# Fitting a minibinder to a Verrucomicrobiota transcriptional regulator

A surface that mixes hydrophobic side chains with charges and exposed backbone poses a chemical problem: a binder must cover the oily patches while leaving polar groups a partner or access to water. Here that surface belongs to a Verrucomicrobiota protein of the transcriptional regulator superfamily, possibly a single domain of it, and the binder is a helical protein of 94 residues.

Target sequence: MFGYGKMANYAIASLSYLAANYEKEGFKANSQTIATARNLSRPLVGKLMSQMSTAGLVNGTPGPGGGFFLSRAPKDITLLEIVRLFEKVEEALMCPFGPGWCGNGDPCPFHYELEDKRDEMMTWLAETNLEVFTKHPIKPEHGFVESEK

Starting binder: SIIFIYFALVFGPENPYRKFYMKAMDILDEAEEKGETHEEISEKLLDFLKKKGLDEIYERLKELAKYIVAESHEQLINIFRWIIFFLFSTAASQ

Predicted complex (target, then binder):
Amino acid sequence: MFGYGKMANYAIASLSYLAANYEKEGFKANSQTIATARNLSRPLVGKLMSQMSTAGLVNGTPGPGGGFFLSRAPKDITLLEIVRLFEKVEEALMCPFGPGWCGNGDPCPFHYELEDKRDEMMTWLAETNLEVFTKHPIKPEHGFVESEK
Amino acid sequence: SIIFIYFALVFGPENPYRKFYMKAMDILDEAEEKGETHEEISEKLLDFLKKKGLDEIYERLKELAKYIVAESHEQLINIFRWIIFFLFSTAASQ
């Protein structure tokens, strides 16, 4: 199912903060620190870190005195791996009209463009890792939750 | 959404389509919450696109919307999300 919820985006935002700080000796960040850095709520980040820990992407402990850090180097964690925790990516990127078109039997004029875009996005997710955020940091105050204007 | 990150990393943060895409997704999120019909969603999106001068995306959405067949409201919203992603990412790549 395409257009997935915001959770994958928030997970990537949160992990990108940990990735940007991975090289710092002994680095850990609690949920509040991550939430502040990415303009997210602390409860949301706490939920995400629990999910990331269960998935083996993050180490550390929640609660007082706890902190989180990536379990692997940013270059070893693809965006596809993260998105798959929240979405069946193959289904989320499928053409929503399906084969034989929209129930009418013929492909729409956009059918092949839609397929090409799906393949492009899938490839991009599989080939892009968290290291891009160590070189192209997202601004903290305008990160992944920037409101529209 | 992951598509926001895609725009930021592939096209750069100054690409104007990023903000318009985010607004279109907000329209769809509201439509999902309110249970808006295909016609109501189409109207809001087309009005938004026209007001922002996004004429090519406007015409392509108008054409694509004719082909939407959905078995549920959840499916309808997700089809619109896909179409909006497709149209904006295609426009941003040009």

All structures and outcomes here are computed predictions, and real binding may differ. Each round makes replacements in the parent, the best design so far, and is judged against it.

## Along the target's loops

Round 1 alters the binder by R18Y, and its predicted grip tightens. The arginine, on helix 2, has no steady partner, whereas tyrosine grazes target H142, and binder F4 also comes to rest against that histidine. An aromatic ring may cover this edge better than a flexible cation. R18Y is carried forward.

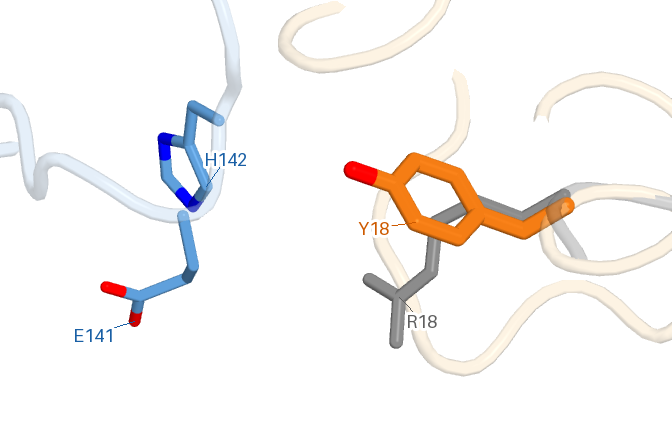
R18Y beside target E141 and H142, with the old binder overlaid on the new pose, the old side chain gray, the new one orange and target residues blue. Throughout, dashed lines are the polar contacts of just the one model drawn; the description keeps to bonds found in a majority of the models.

In round 2, I79N on helix 5 seems to help modelled binding. Isoleucine only brushes target P96; asparagine lies against it and hydrogen-bonds to its backbone, plausibly satisfying an exposed carbonyl. The binder also shifts, and the backbone of its S1 and I2 bonds to target E87. The parent takes on I79N.

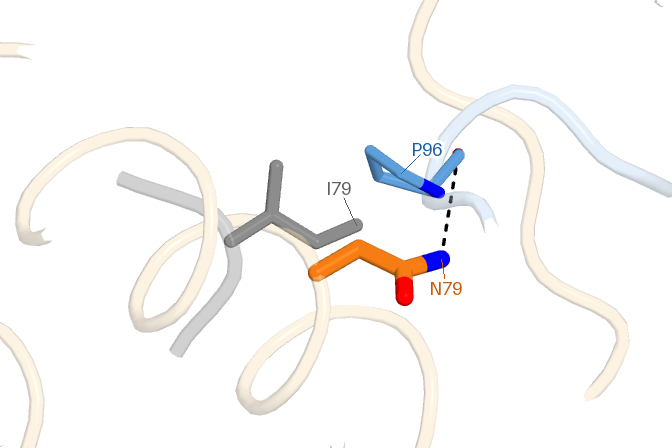
I79N beside target P96.

## Helix 1 and the target's hydrophobic side chains

The verdict on I5V, in round 3, is reduced predicted binding. Isoleucine touches target A8, I12 and F144, but valine keeps only I12. Shorter by one carbon, it probably underfills the space.

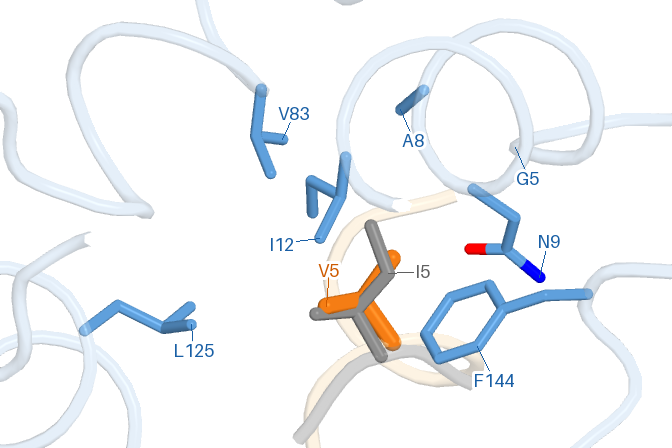
I5V among target residues including A8, I12 and F144.

Round 4 introduces I2Q+N79I, and the computed grip loosens greatly. Glutamine retains target V83 and L125 but loses V89 and the backbone bond to E87, while isoleucine 79 gives up the bond to target P96. The pose shifts. Undoing round 2 likely contributes, so the cost of glutamine alone is unknown.

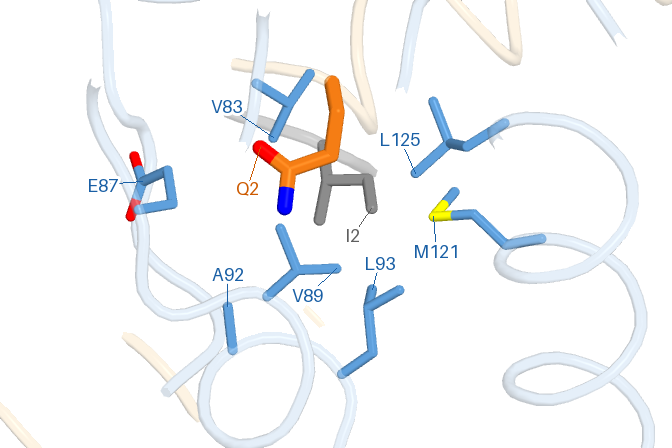
I2Q near target V83, E87, V89 and L125.

In round 5, I2H+Y67F appears to hurt predicted binding severely. Histidine holds none of isoleucine's contacts, and the binder moves. Phenylalanine 67 meets target F97 and W101 just as tyrosine does. Suspicion therefore falls on the polar ring in a hydrophobic site, although neither replacement is tested alone.

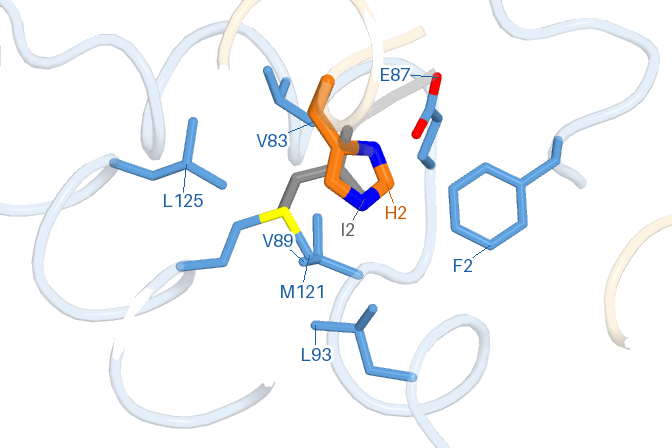
I2H near target V83, E87, V89 and L125.

## Helix 5 against a target helix

For F86I, round 6 returns a verdict of essentially unchanged predicted binding. Both side chains lie against target E113, L114 and K117, and isoleucine adds F110, while binder W82 and F85 lose touch with target K117. Hydrophobic bulk apparently suffices without a ring. The parent keeps F86.

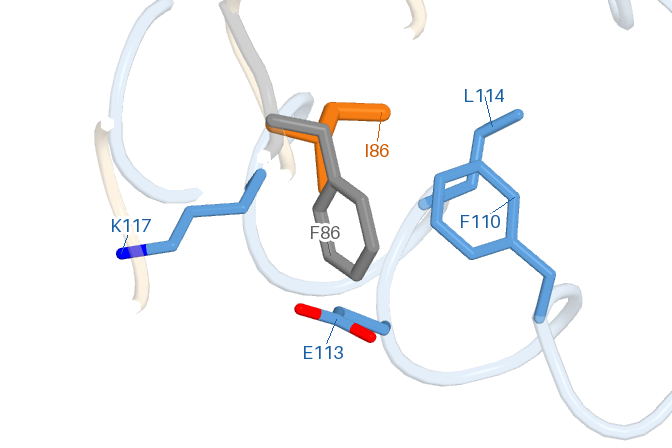
F86I with target F110, E113, L114 and K117.

## Helix 1 and its flanks

Round 7 makes the replacement Y18S, and the modelled hold becomes far weaker. In this parent, tyrosine hydrogen-bonds to the backbone of target H142. Serine also carries a hydroxyl but makes no lasting contact, presumably for lack of reach. The binder's amino-terminal bonds to target N9 and E87 disappear too.

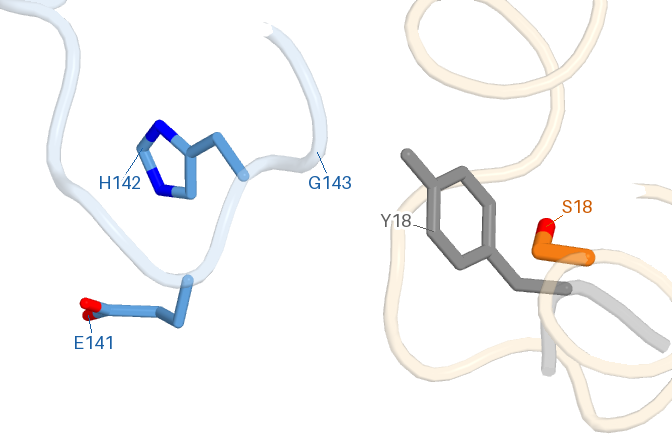
Y18S beside target E141, H142 and G143.

P13E, in round 8, looks very harmful to predicted binding. The loop proline rests on target E141 and H142. Glutamate hydrogen-bonds to H142 instead, and the binder's bonds to target E87 are lost. Proline's rigidity may help position the adjoining helix 1.

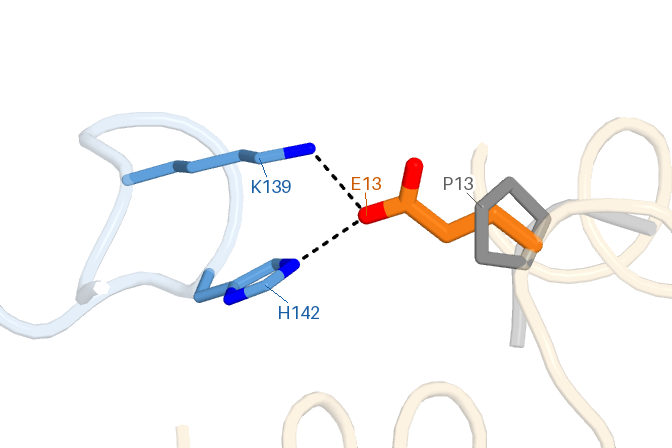
P13E near target K139 and H142, with the old binder overlaid on the new pose.

The verdict on S1N in round 9 is lower expected affinity. Asparagine preserves serine's backbone bonds to target N9 and E87 and adds one to G5, while binder F4 loses target F144. The contacts do not clearly explain the decline.

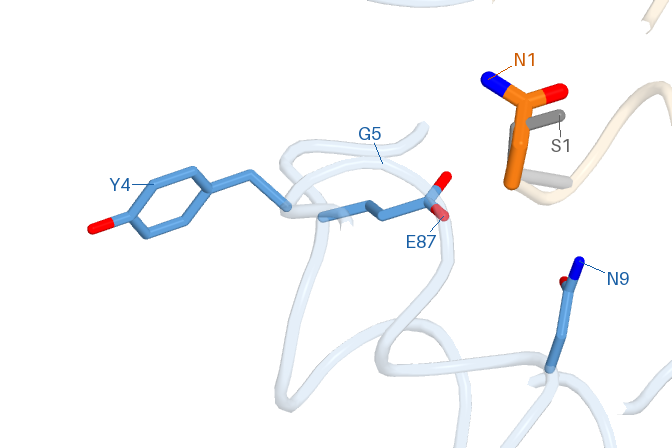
S1N with target Y4, G5, N9 and E87.

Round 10 alters the parent by I5L, and the predicted grip slackens sharply. Leucine keeps target I12 and F144 but trades A8 for F133, and the amino terminus loses its bonds to target E87. Since the two side chains are isomers, the position of the branch probably matters.

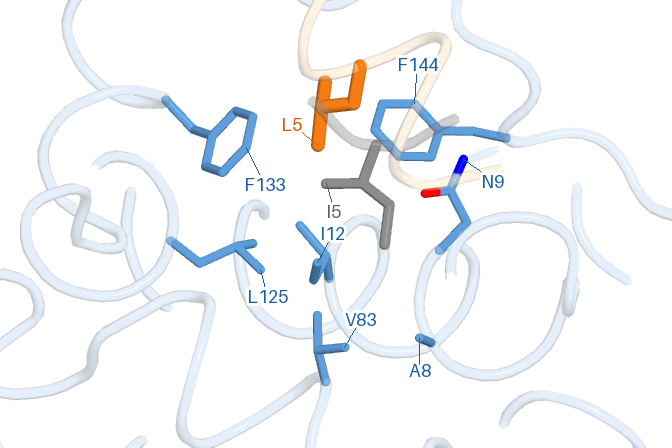
I5L among target residues including A8, I12, F133 and F144.

## Helix 4 and the surrounding contacts

In round 11, I3F+L64A appears to help computed binding. Phenylalanine 3 keeps target M121 and also reaches L93. On helix 4, alanine 64 retains target F97 and F110 and adds W101, perhaps because a small side chain allows a closer approach. Binder N79 loses its bond to target P96. Both replacements enter the parent, and their contributions cannot be separated.

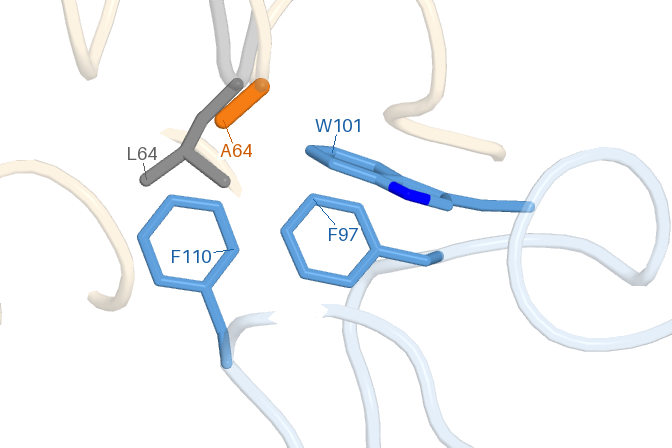
L64A with target F97, W101 and F110.

Round 12's verdict on P13E+R60K is reduced predicted binding. Glutamate 13 exchanges proline's packing for a salt bridge to target K139, but sits near the like charge of E141. Lysine 60 loses arginine's salt bridge to target E113 and only skims F110. Either change could be costly.

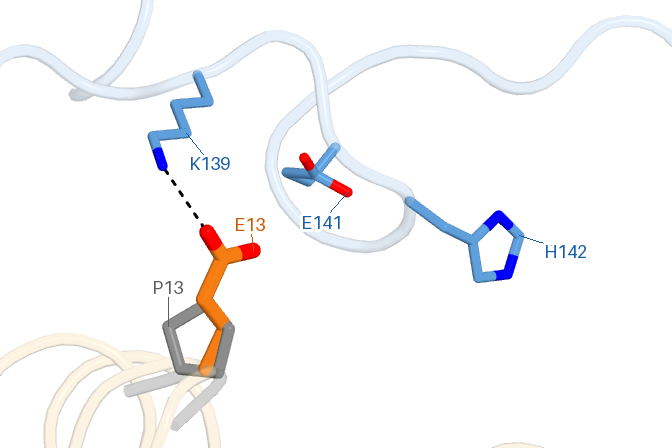
P13E with target K139, E141 and H142.

## Helices 1 and 5 around the target's amino-terminal region

Round 13 brings I5Y+N78V, and the modelled grip is much looser. Tyrosine 5 keeps target I12, leaves W124, bonds to the backbone of N9 and reaches F133, I138 and F144. Valine 78 forfeits asparagine's packing and backbone bond at target A92, and the bonds to target E87 vanish. An oversized ring, a missing amide or both may be responsible.

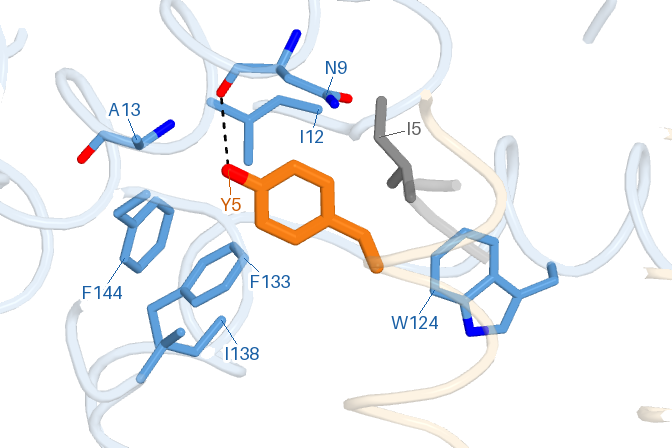
I5Y among target residues including N9, I12, W124, F133 and F144.

E74N+N78W, in round 14, seems to hurt predicted binding. Asparagine 74 keeps target M1 but loses glutamate's packing and hydrogen bond at F2. Tryptophan 78 maintains the bond to target A92 and spreads onto G3 and Y4. The bonds to target E87 again break, and the wider coverage apparently fails to compensate.

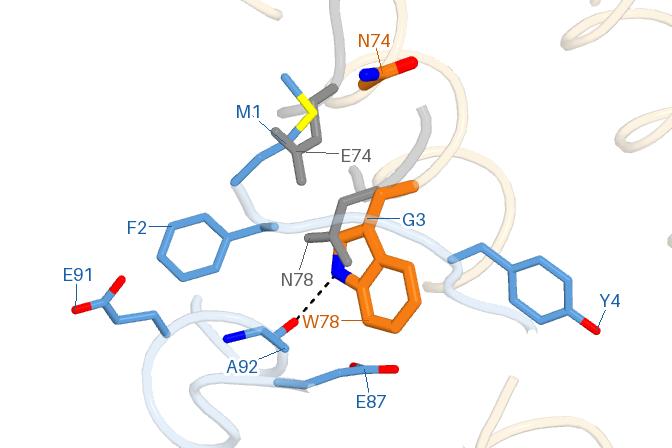
E74N+N78W near target M1, F2, G3, Y4 and A92.

The verdict on F4D in round 15 is little change in expected binding. Phenylalanine covers target N9, G143 and F144, whereas aspartate scarcely reaches N9. Binder I5 picks up target A8, N9 and F144, which may offset the loss. F4 stays in the parent.

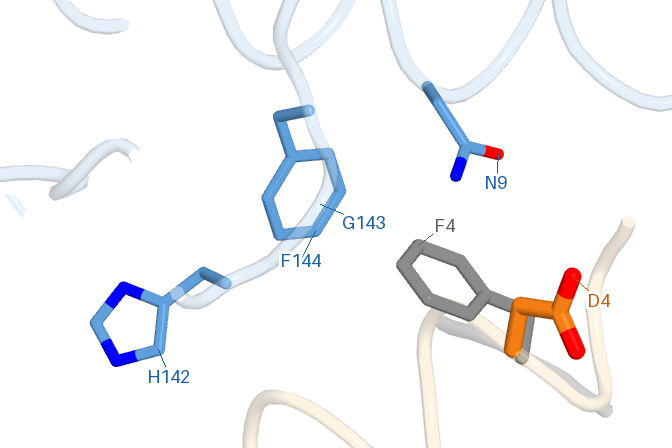
F4D with target N9, H142, G143 and F144.

## Around target L93 and F97

Round 16 alters the binder by F3Y, leaving its predicted grip about as it was. Tyrosine keeps target L93, exchanges M121 for A92 and hydrogen-bonds to the A92 backbone. The trade appears even, and the parent retains F3.

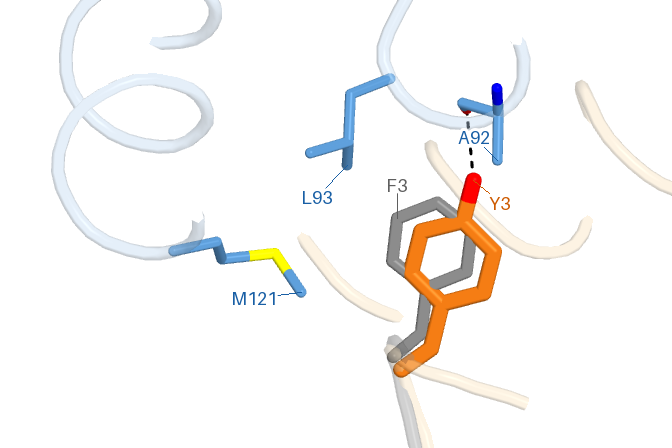
F3Y with target A92, L93 and M121.

In round 17, F3Q appears to impair modelled binding. Glutamine also bonds to the backbone of target A92, but loses both L93 and M121. Comparison with tyrosine suggests that this bond cannot substitute for hydrophobic packing.

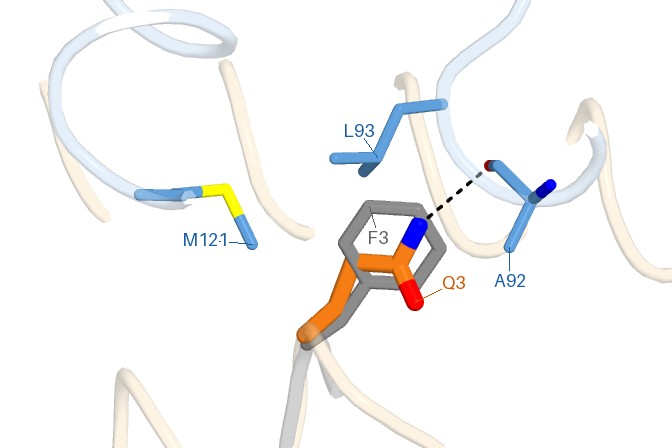
F3Q with target A92, L93 and M121.

For A64S+E74V, round 18 gives roughly unchanged predicted binding. Serine 64 keeps target F97 and F110 but not W101, and valine 74 loses glutamate's contacts with target M1 and F2. Those contacts seem dispensable in this combination. The parent stands.

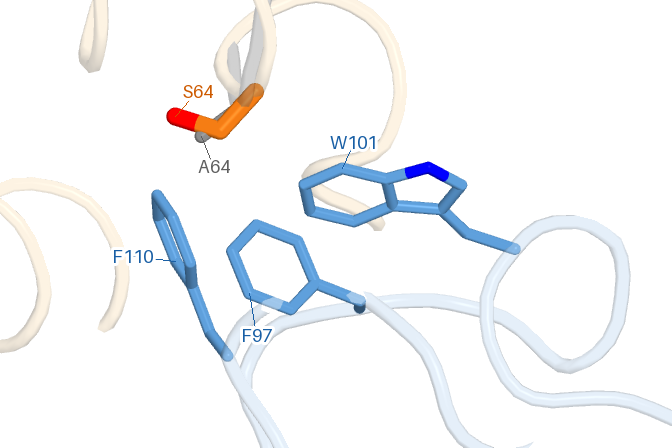
A64S with target F97, W101 and F110.

## The whole interface

The best design is the parent from round 11, carrying I3F+R18Y+L64A+I79N. It is predicted to bind far better than the start, with a confidently modelled interface.

Final binder: SIFFIYFALVFGPENPYYKFYMKAMDILDEAEEKGETHEEISEKLLDFLKKKGLDEIYERLKEAAKYIVAESHEQLINNFRWIIFFLFSTAASQ

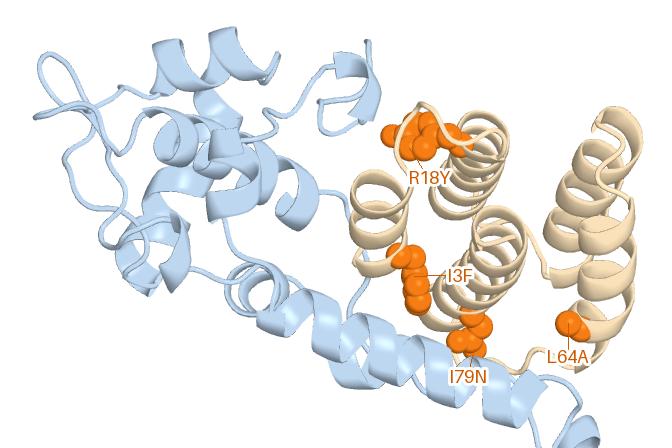
The final complex, with the target pale blue, the binder pale orange and side chains that differ from the start as orange spheres.

The predictions favor a closely fitted helix 1, with isoleucine 2 against target V83, V89 and L125, an aromatic residue at position 3 against target L93, and isoleucine 5 against target I12 and W124. Backbone bonds from the binder's amino terminus to target E87 seem to mark a good fit, since most setbacks lose at least one. Beside target E141 and H142, the preferred binder residues are proline 13 and tyrosine 18.

Across the interface, the favored design sets a small residue 64 among target F97, W101 and F110, arginine 60 beside target E113, and asparagines 78 and 79 at target A92 and P96. Binder W82, F85 and F86 supply hydrophobic cover around target K117, with isoleucine also acceptable at 86, while position 4 tolerates even aspartate.

The predictions argue against reshaping position 5, shortening 18 to serine, or placing asparagine at 1, glutamine at 3 or glutamate at 13. Polar side chains at position 2 also look best avoided, though that evidence comes only from paired replacements.